# A minibinder against an IPExxxVDY family protein

A phenylalanine projecting from a helix marked this site on the target, an IPExxxVDY family protein from Bacteroidota. Nearby lay a proline-bearing loop and several acidic side chains. All structures and binding effects here were computed rather than measured, and may be mistaken.

Target sequence: MSNHFTLEELELEYPIIYGVSTPLRHIKLGFEIECHPDFLVEFHEDIESYVGKSAHTSFLITYLEDKTQLLVIRNKGTKSLFYPRYKKVDYLLCAIGEDELNPEIIKIITKLKGISICFALDKPQQKEILNFSQLQ

Starting binder, 75 residues: NLAGLSPEGRAAVLAAELARLRRLDPRDRREEMRVYEEWLRANGMTLDEVMEEQRAVKAEVFAQAHGLSPEEVAN

In silico complex, binder last:
């Protein structure tokens, strides 16, 4: 029996994931991103976590230089964390439908007012991957 | 030319140009952004200065576009 038998063995796809630490509430974070001329921010409906059935605030951002779309998800939901391994991450940036992410995007976001740090997160494991594979 | 405009007129011109740039194809947008920044420099401004001046107006537009009050955006 495999030590890593989970839904991961079913070759589930998941997006590129970055974590953002910031004291900003989601509305203010969206505004700060919108203030940069290269980003467009759009409303998105709440995302329900697959395992915990927790509702998580989200919004969609588009990098206008190449039309890359990132879904910004609040890690704390109504019932649980979206990515429990990274408890101190406030928001998750999920690059939808991308094999690579232009590093300029992360550089810009990291420099916005109120952003403490932005960094790449490890591959989701076990049950956590289901929260992210649903975004594909 | 921005020199003959009121502060409100200047802000409106700058905001309209940024809105136009948002709608461009990425290939055209990159060059148009360079031209816009050059034009700002010729008028004694930088993009950062314009964006900072525009924050209050952008907060109102952002609030309206997302169905929020200005207070929700500001706080």
């Amino acid at each position: 029996m495999s030590n890593h038998f989970t839904l991961e063995e079913l070759e589930l796809e998941y997006p590129i994931i970055y974590g953002v630490s910031t004291p900003l509430r989601h509305i203010k974070l969206g505004f700060e991103i919108e203030c940069h001329p290269d980003f467009l921010v759009e409303f998105h409906e709440d995302i329900e976590s697959y395992v915990g059935k927790s509702a998580h605030t989200s919004f969609l951002i588009t990098y206008l230089e190449d039309k890359t779309q990132l879904l910004v998800i609040r890690n704390k939901g109504t019932k649980s964390l979206f990515y429990p391994r990274y408890k101190k991450v406030d928001y998750l940036l999920c690059a939808i439908g991308e094999d690579e992410l232009n590093p300029e995007i992360i550089k810009i976001i990291t420099k916005l007012k109120g952003i403490s740090i932005c960094f790449a997160l490890d591959k989701p494991q076990q049950k956590e991957i289901l929260n992210f594979s649903q975004l594909q | 030319n921005l020199a003959g405009l009121s502060p409100e007129g200047r802000a409106a011109v700058l905001a309209a140009e940024l809105a136009r740039l948002r709608r461009l194809d990425p290939r055209d947008r990159r060059e148009e952004m360079r031209v816009y920044e050059e034009w700002l420099r010729a008028n004694g401004m930088t993009l950062d200065e314009v964006m900072e001046e525009q924050r209050a107006v952008k907060a109102e537009v952002f609030a309206q576009a997302h169905g929020l009050s200005p207070e929700e955006v500001a706080n």

Each trial was made on the best design so far, the incumbent, and compared with it.

## The charged rim

In trial 1, the p.Arg29Val/p.Arg55His variant had a greatly weakened predicted interaction with the target. Binder Arg29 had hydrogen-bonded to the target's Pro37 backbone and paired with its Asp38 and Glu65, while binder Arg55 had paired with target Glu32. No reliable pose emerged. Shorter, largely uncharged side chains probably could not replace those salt bridges.

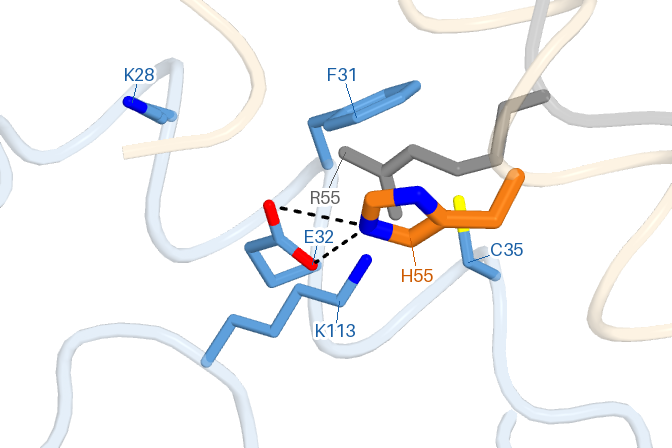
p.Arg55His beside target Lys28, Phe31, Glu32 and Lys113, with the old side chain gray, the new one orange and target residues blue. Each close-up shows one of several predicted models, with close polar atoms joined by dashes; the text goes by what most predictions agree on, which may be fewer bonds.

Where p.Arg30Ile was made, in trial 2, predicted affinity fell steeply. Binder Arg30 had formed a salt bridge with target Glu65, which isoleucine cannot do. That lone contact may not fully explain why the variant could not be placed with confidence.

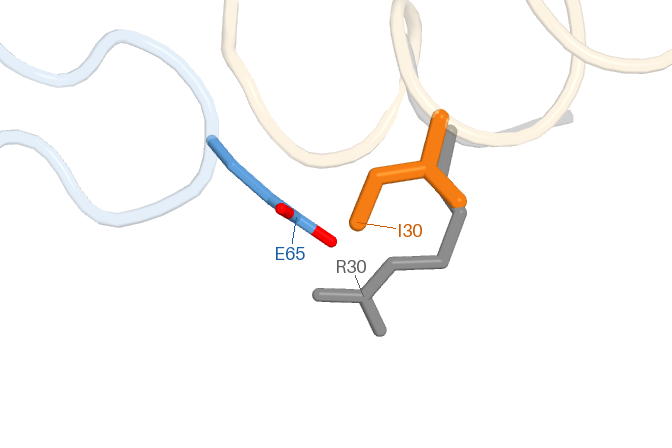
p.Arg30Ile beside target Glu65.

## The target's helix and adjoining loop

With p.Lys58Val present, in trial 3, the modelled hold on the target tightened. Binder Lys58 had rested against target Phe31 and Cys35; valine kept both contacts and added Glu34. Binder Arg55 also settled against Phe31. A compact hydrocarbon probably suited this nonpolar patch better than a flexible, charged chain. The variant became the incumbent.

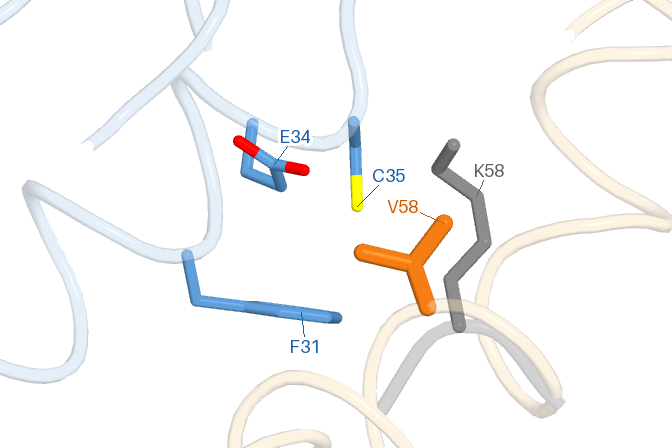
p.Lys58Val with target Phe31, Glu34 and Cys35.

When the binder took on p.Arg22Lys/p.Arg23Ala/p.Met33Arg in trial 4, the result was a predicted improvement in binding. Binder Lys22 retained arginine's salt bridge to target Glu34 and hydrogen bonds to the Glu34 and Phe39 backbones, adding another to the His36 backbone. Its compact ammonium group may have fitted better among these carbonyls. Binder residue 33 traded contact with target Pro37 for a salt bridge with Asp38, while binder residue 23 had no lasting contact in either form. All three replacements were carried forward, their individual contributions unresolved.

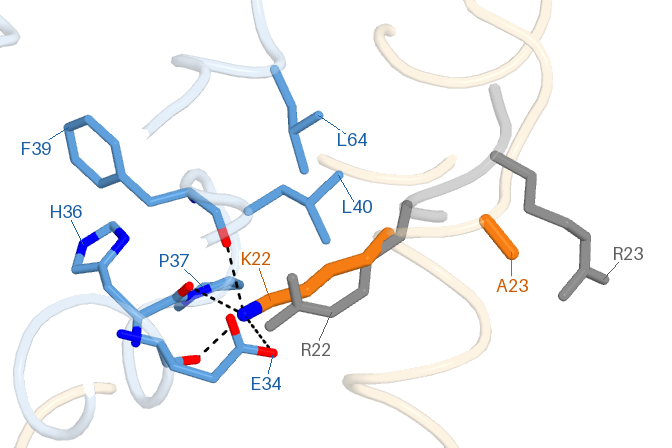
p.Arg22Lys/p.Arg23Ala with target Glu34, His36, Pro37 and Phe39.

In trial 5's p.Arg29Lys/p.Phe62Leu/p.Leu68His variant, the computed interaction was severely weakened, leaving no trustworthy pose. Lysine preserved the charge of binder Arg29 but had less reach and fewer hydrogen-bond donors. Binder Phe62 had covered target Gly30, Phe31, Glu34 and Val41, and binder Leu68 had met target Ile27. A smaller leucine and a polar histidine plausibly covered these surfaces less well.

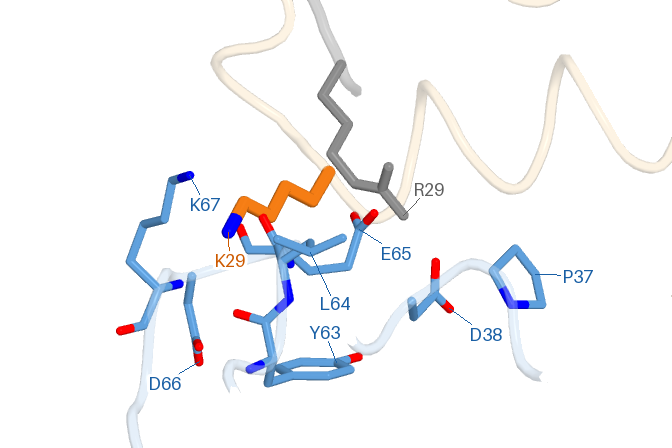
p.Arg29Lys, overlaid on the earlier design's pose, near target Pro37, Asp38, Leu64 and Glu65.

Where trial 6 introduced p.Arg33Asp/p.Glu52Asp/p.Arg55Gln, expected affinity dropped sharply. Binder residues 33, 52 and 55 had formed salt bridges with target Asp38, Lys113 and Glu32, respectively. The replacements reversed the first charge, shortened the second side chain and neutralized the third. Any of these could have contributed to the absence of a dependable pose.

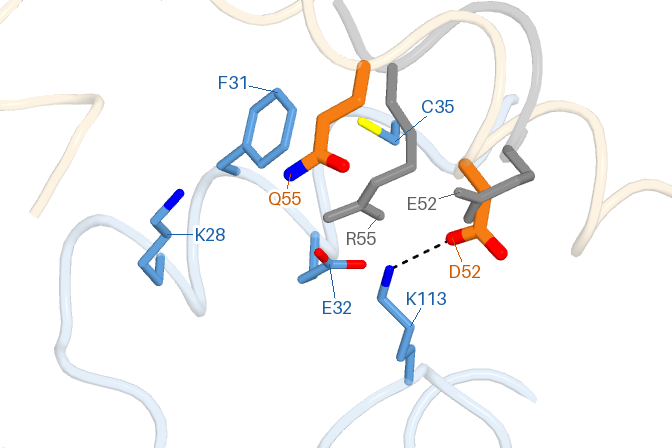
p.Arg55Gln/p.Glu52Asp near target Lys28, Phe31, Glu32 and Lys113.

With p.Lys22Arg/p.Val58Arg in trial 7, the predicted hold loosened greatly. Binder Arg22 kept a hydrogen bond to the target's Glu34 backbone but lost the salt bridge and the bonds to His36 and Phe39. Binder Arg58 bonded to the target's Cys35 backbone but left Phe31. Since the starting design had accommodated Arg22, the combination may have mattered more than that residue alone.

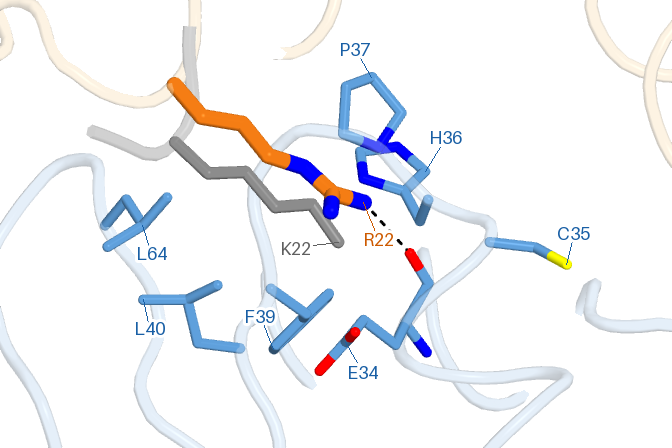
p.Lys22Arg with target Glu34, His36, Pro37 and Phe39.

## Around target His36 and Pro37

Giving the binder p.Leu18Phe/p.Leu47Phe/p.Asn75Tyr in trial 8 brought a large predicted loss of binding. Binder Phe18 extended leucine's contact with target Pro37 to Cys35 and His36. However, binder Phe47 lost target His36, and binder Met51 shifted from Cys35 and His36 to Pro37. Two new rings may have crowded this loop. Binder residue 75 only grazed the target in either form.

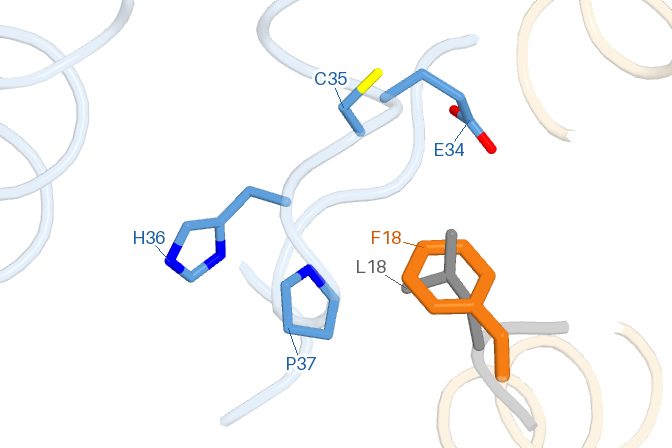
p.Leu18Phe with target Cys35, His36 and Pro37.

In the p.Leu18Phe/p.Ala65Lys variant of trial 9, the predicted interaction was strengthened. Binder Phe18 again spread across target Cys35, His36 and Pro37. Binder Lys65, replacing an alanine with no regular contact, reached target Glu34 for a salt bridge and hydrogen-bonded to the Val41 backbone. Both replacements entered the incumbent. Neither was isolated, but the result suggested that Phe18 alone had not caused the previous loss.

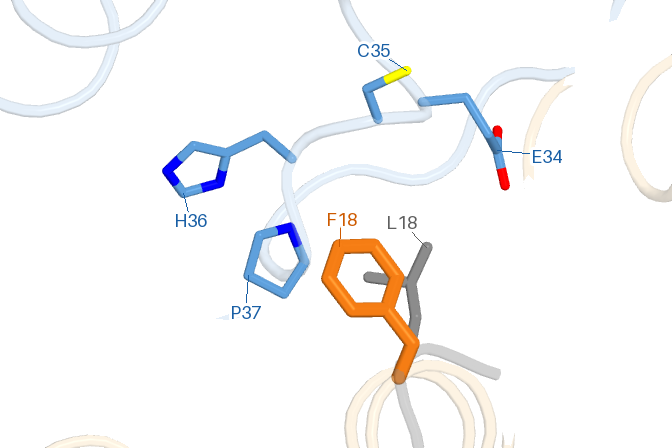
p.Leu18Phe beside target Glu34, Cys35, His36 and Pro37.

Where p.Pro26Thr/p.Arg33Phe was made, in trial 10, computed affinity declined heavily. Binder residue 26 exchanged contact with target Lys67 for contact with Glu65 and a hydrogen bond to the Leu64 backbone. Binder Phe33 lay against target Pro37, giving up the Asp38 salt bridge, and binder Lys22 lost its pairing with target Glu34. The new contacts apparently did not compensate for those charge pairs.

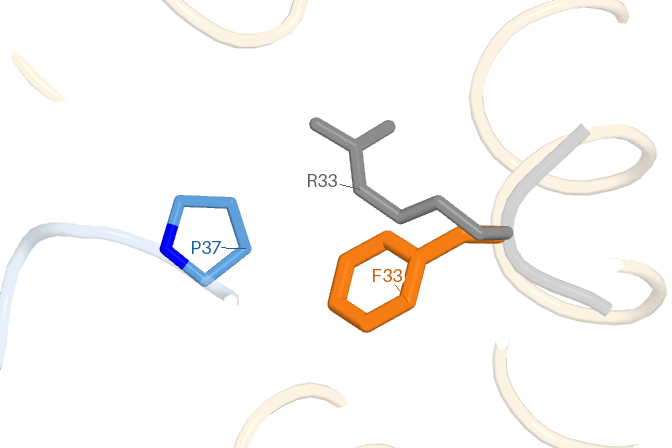
p.Arg33Phe beside target Pro37, with the old binder overlaid on the new pose.

With p.Lys22Leu/p.Arg29Phe present, in trial 11, the modelled hold became far looser. Binder Lys22 and Arg29 had bonded to the target's loop backbone and paired with Glu34, Asp38 and Glu65. Neither nonpolar replacement could do so, and neither kept a stable contact. Binder Pro26 and Arg27 now met target Leu40, suggesting that the binder had shifted.

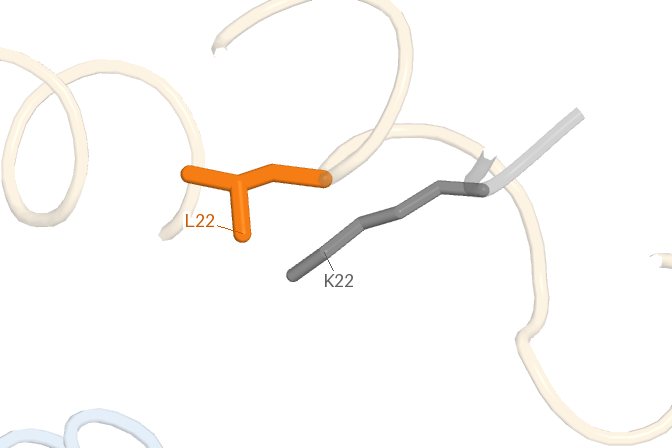
p.Lys22Leu, with the old binder overlaid on the new pose and no target residue near enough to draw.

## The flanks of the site

When the binder took on p.Glu72Ser in trial 12, the result was essentially no change in predicted binding. Binder Glu72 had only brushed target Ile27, and serine made no persistent contact, so the position probably contributed little. The incumbent stayed.

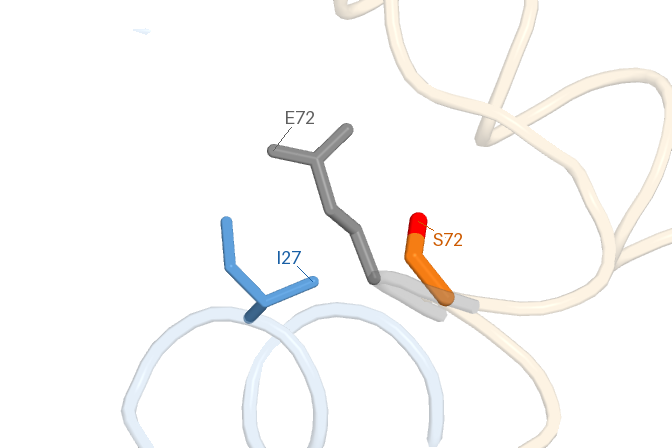
p.Glu72Ser near target Ile27.

In trial 13, with p.Phe18Tyr/p.Arg30Tyr/p.Lys65Tyr, the predicted interaction was drastically weakened, and no convincing pose remained. Tyrosine added a hydroxyl where binder Phe18 had fitted against the target's loop, and could not reproduce binder Lys65's salt bridge to target Glu34. Binder Arg30 had by then only skimmed target Glu65, so its contacts explained little.

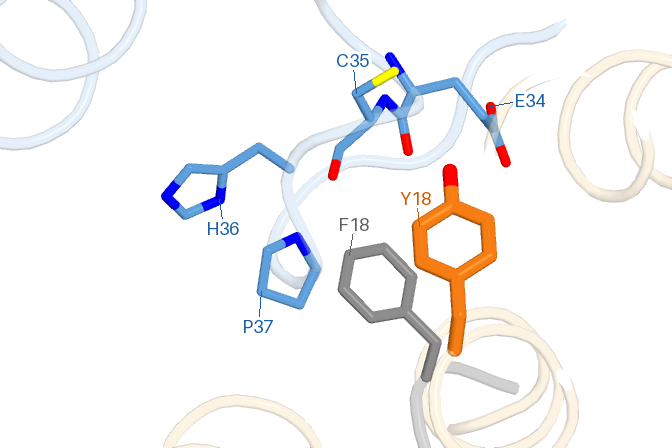
p.Phe18Tyr, overlaid on the earlier design's pose, near target Cys35, His36 and Pro37.

Where trial 14 made p.Pro26Ala/p.Gln64Met/p.Asn75Gln, expected affinity slipped. Binder Ala26 still touched target Lys67, binder residue 64 remained out of steady contact, and binder residue 75 stayed marginal. These contacts did not explain the decline. Binder Arg29 did lose its salt bridge to target Glu65, perhaps because proline had helped position its helix.

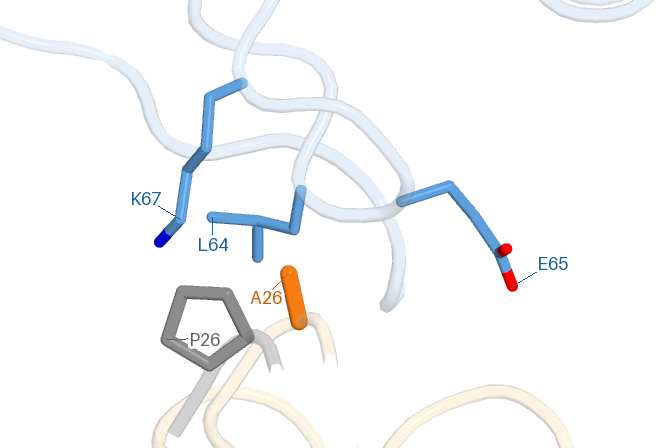
p.Pro26Ala with target Leu64, Glu65 and Lys67.

With p.Arg33Leu/p.Ala74Thr in trial 15, the computed hold loosened. Binder Leu33 made only glancing contact with target Asp38 and Glu65, while binder Thr74 hydrogen-bonded through its backbone to target Lys28. That bond probably failed to offset the lost Asp38 salt bridge.

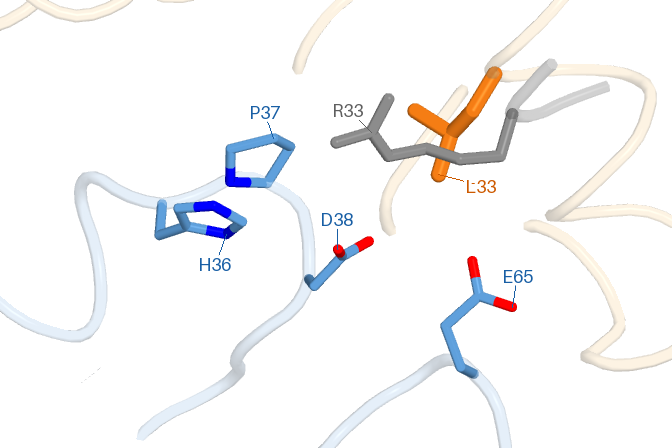
p.Arg33Leu near target Pro37, Asp38 and Glu65.

Giving the binder p.Arg33Asn/p.Leu47Gln/p.His66Thr in trial 16 produced a major predicted loss of binding. Binder Asn33 gave up target Asp38, and binder Gln47 lost leucine's contacts with target His36 and Pro37. Binder Thr66 touched target Phe43, as histidine had. Losing both charge and nonpolar cover around the loop was the likelier cause.

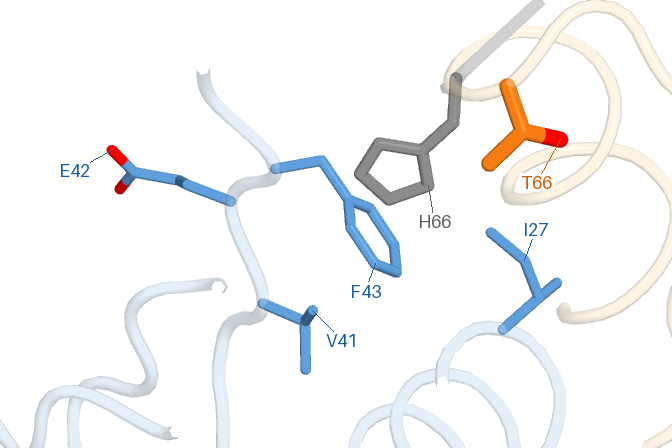
p.His66Thr with target Val41, Glu42 and Phe43.

## The whole interface

The best design came from trial 9 and carried p.Leu18Phe/p.Arg22Lys/p.Arg23Ala/p.Met33Arg/p.Lys58Val/p.Ala65Lys. It was predicted to bind far better than the starting design, with a confidently modelled interface.

Final binder: NLAGLSPEGRAAVLAAEFARLKALDPRDRREERRVYEEWLRANGMTLDEVMEEQRAVVAEVFAQKHGLSPEEVAN

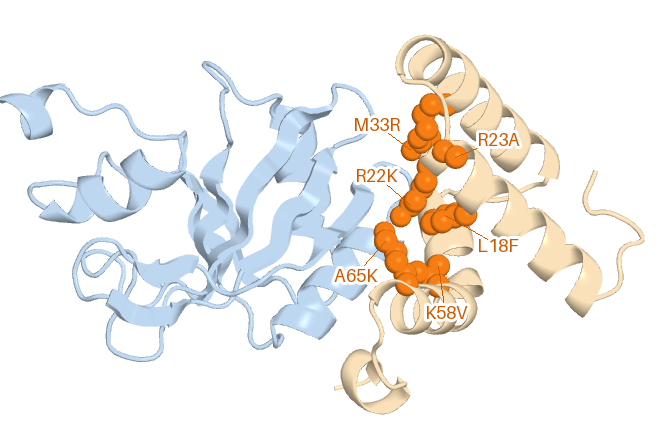
The final complex, with the target pale blue, the binder pale orange and side chains that differ from the start as orange spheres.

The predictions favored nonpolar cover over two parts of the target. Its Phe31 face took a compact valine at binder position 58, alongside Ala59, Phe62 and Val73. Its Cys35 to Pro37 stretch was covered by the binder's Phe18, Leu47 and Met51.

Around these patches, they favored long, positive binder side chains: Lys22 and Lys65 for target Glu34 and nearby backbone, Arg29 and Arg33 for target Asp38, and Arg55 for target Glu32. Binder Glu52 supplied the opposite charge for target Lys113. Binder Arg30 and Pro26 appeared worth keeping despite modest contacts, whereas position 72 tolerated serine.

The predictions argued against stripping or reversing those charges, placing a long, charged residue at binder position 58, or making binder position 47 aromatic or polar. Most of these warnings came from combined replacements; only binder positions 30, 58 and 72 were tested alone.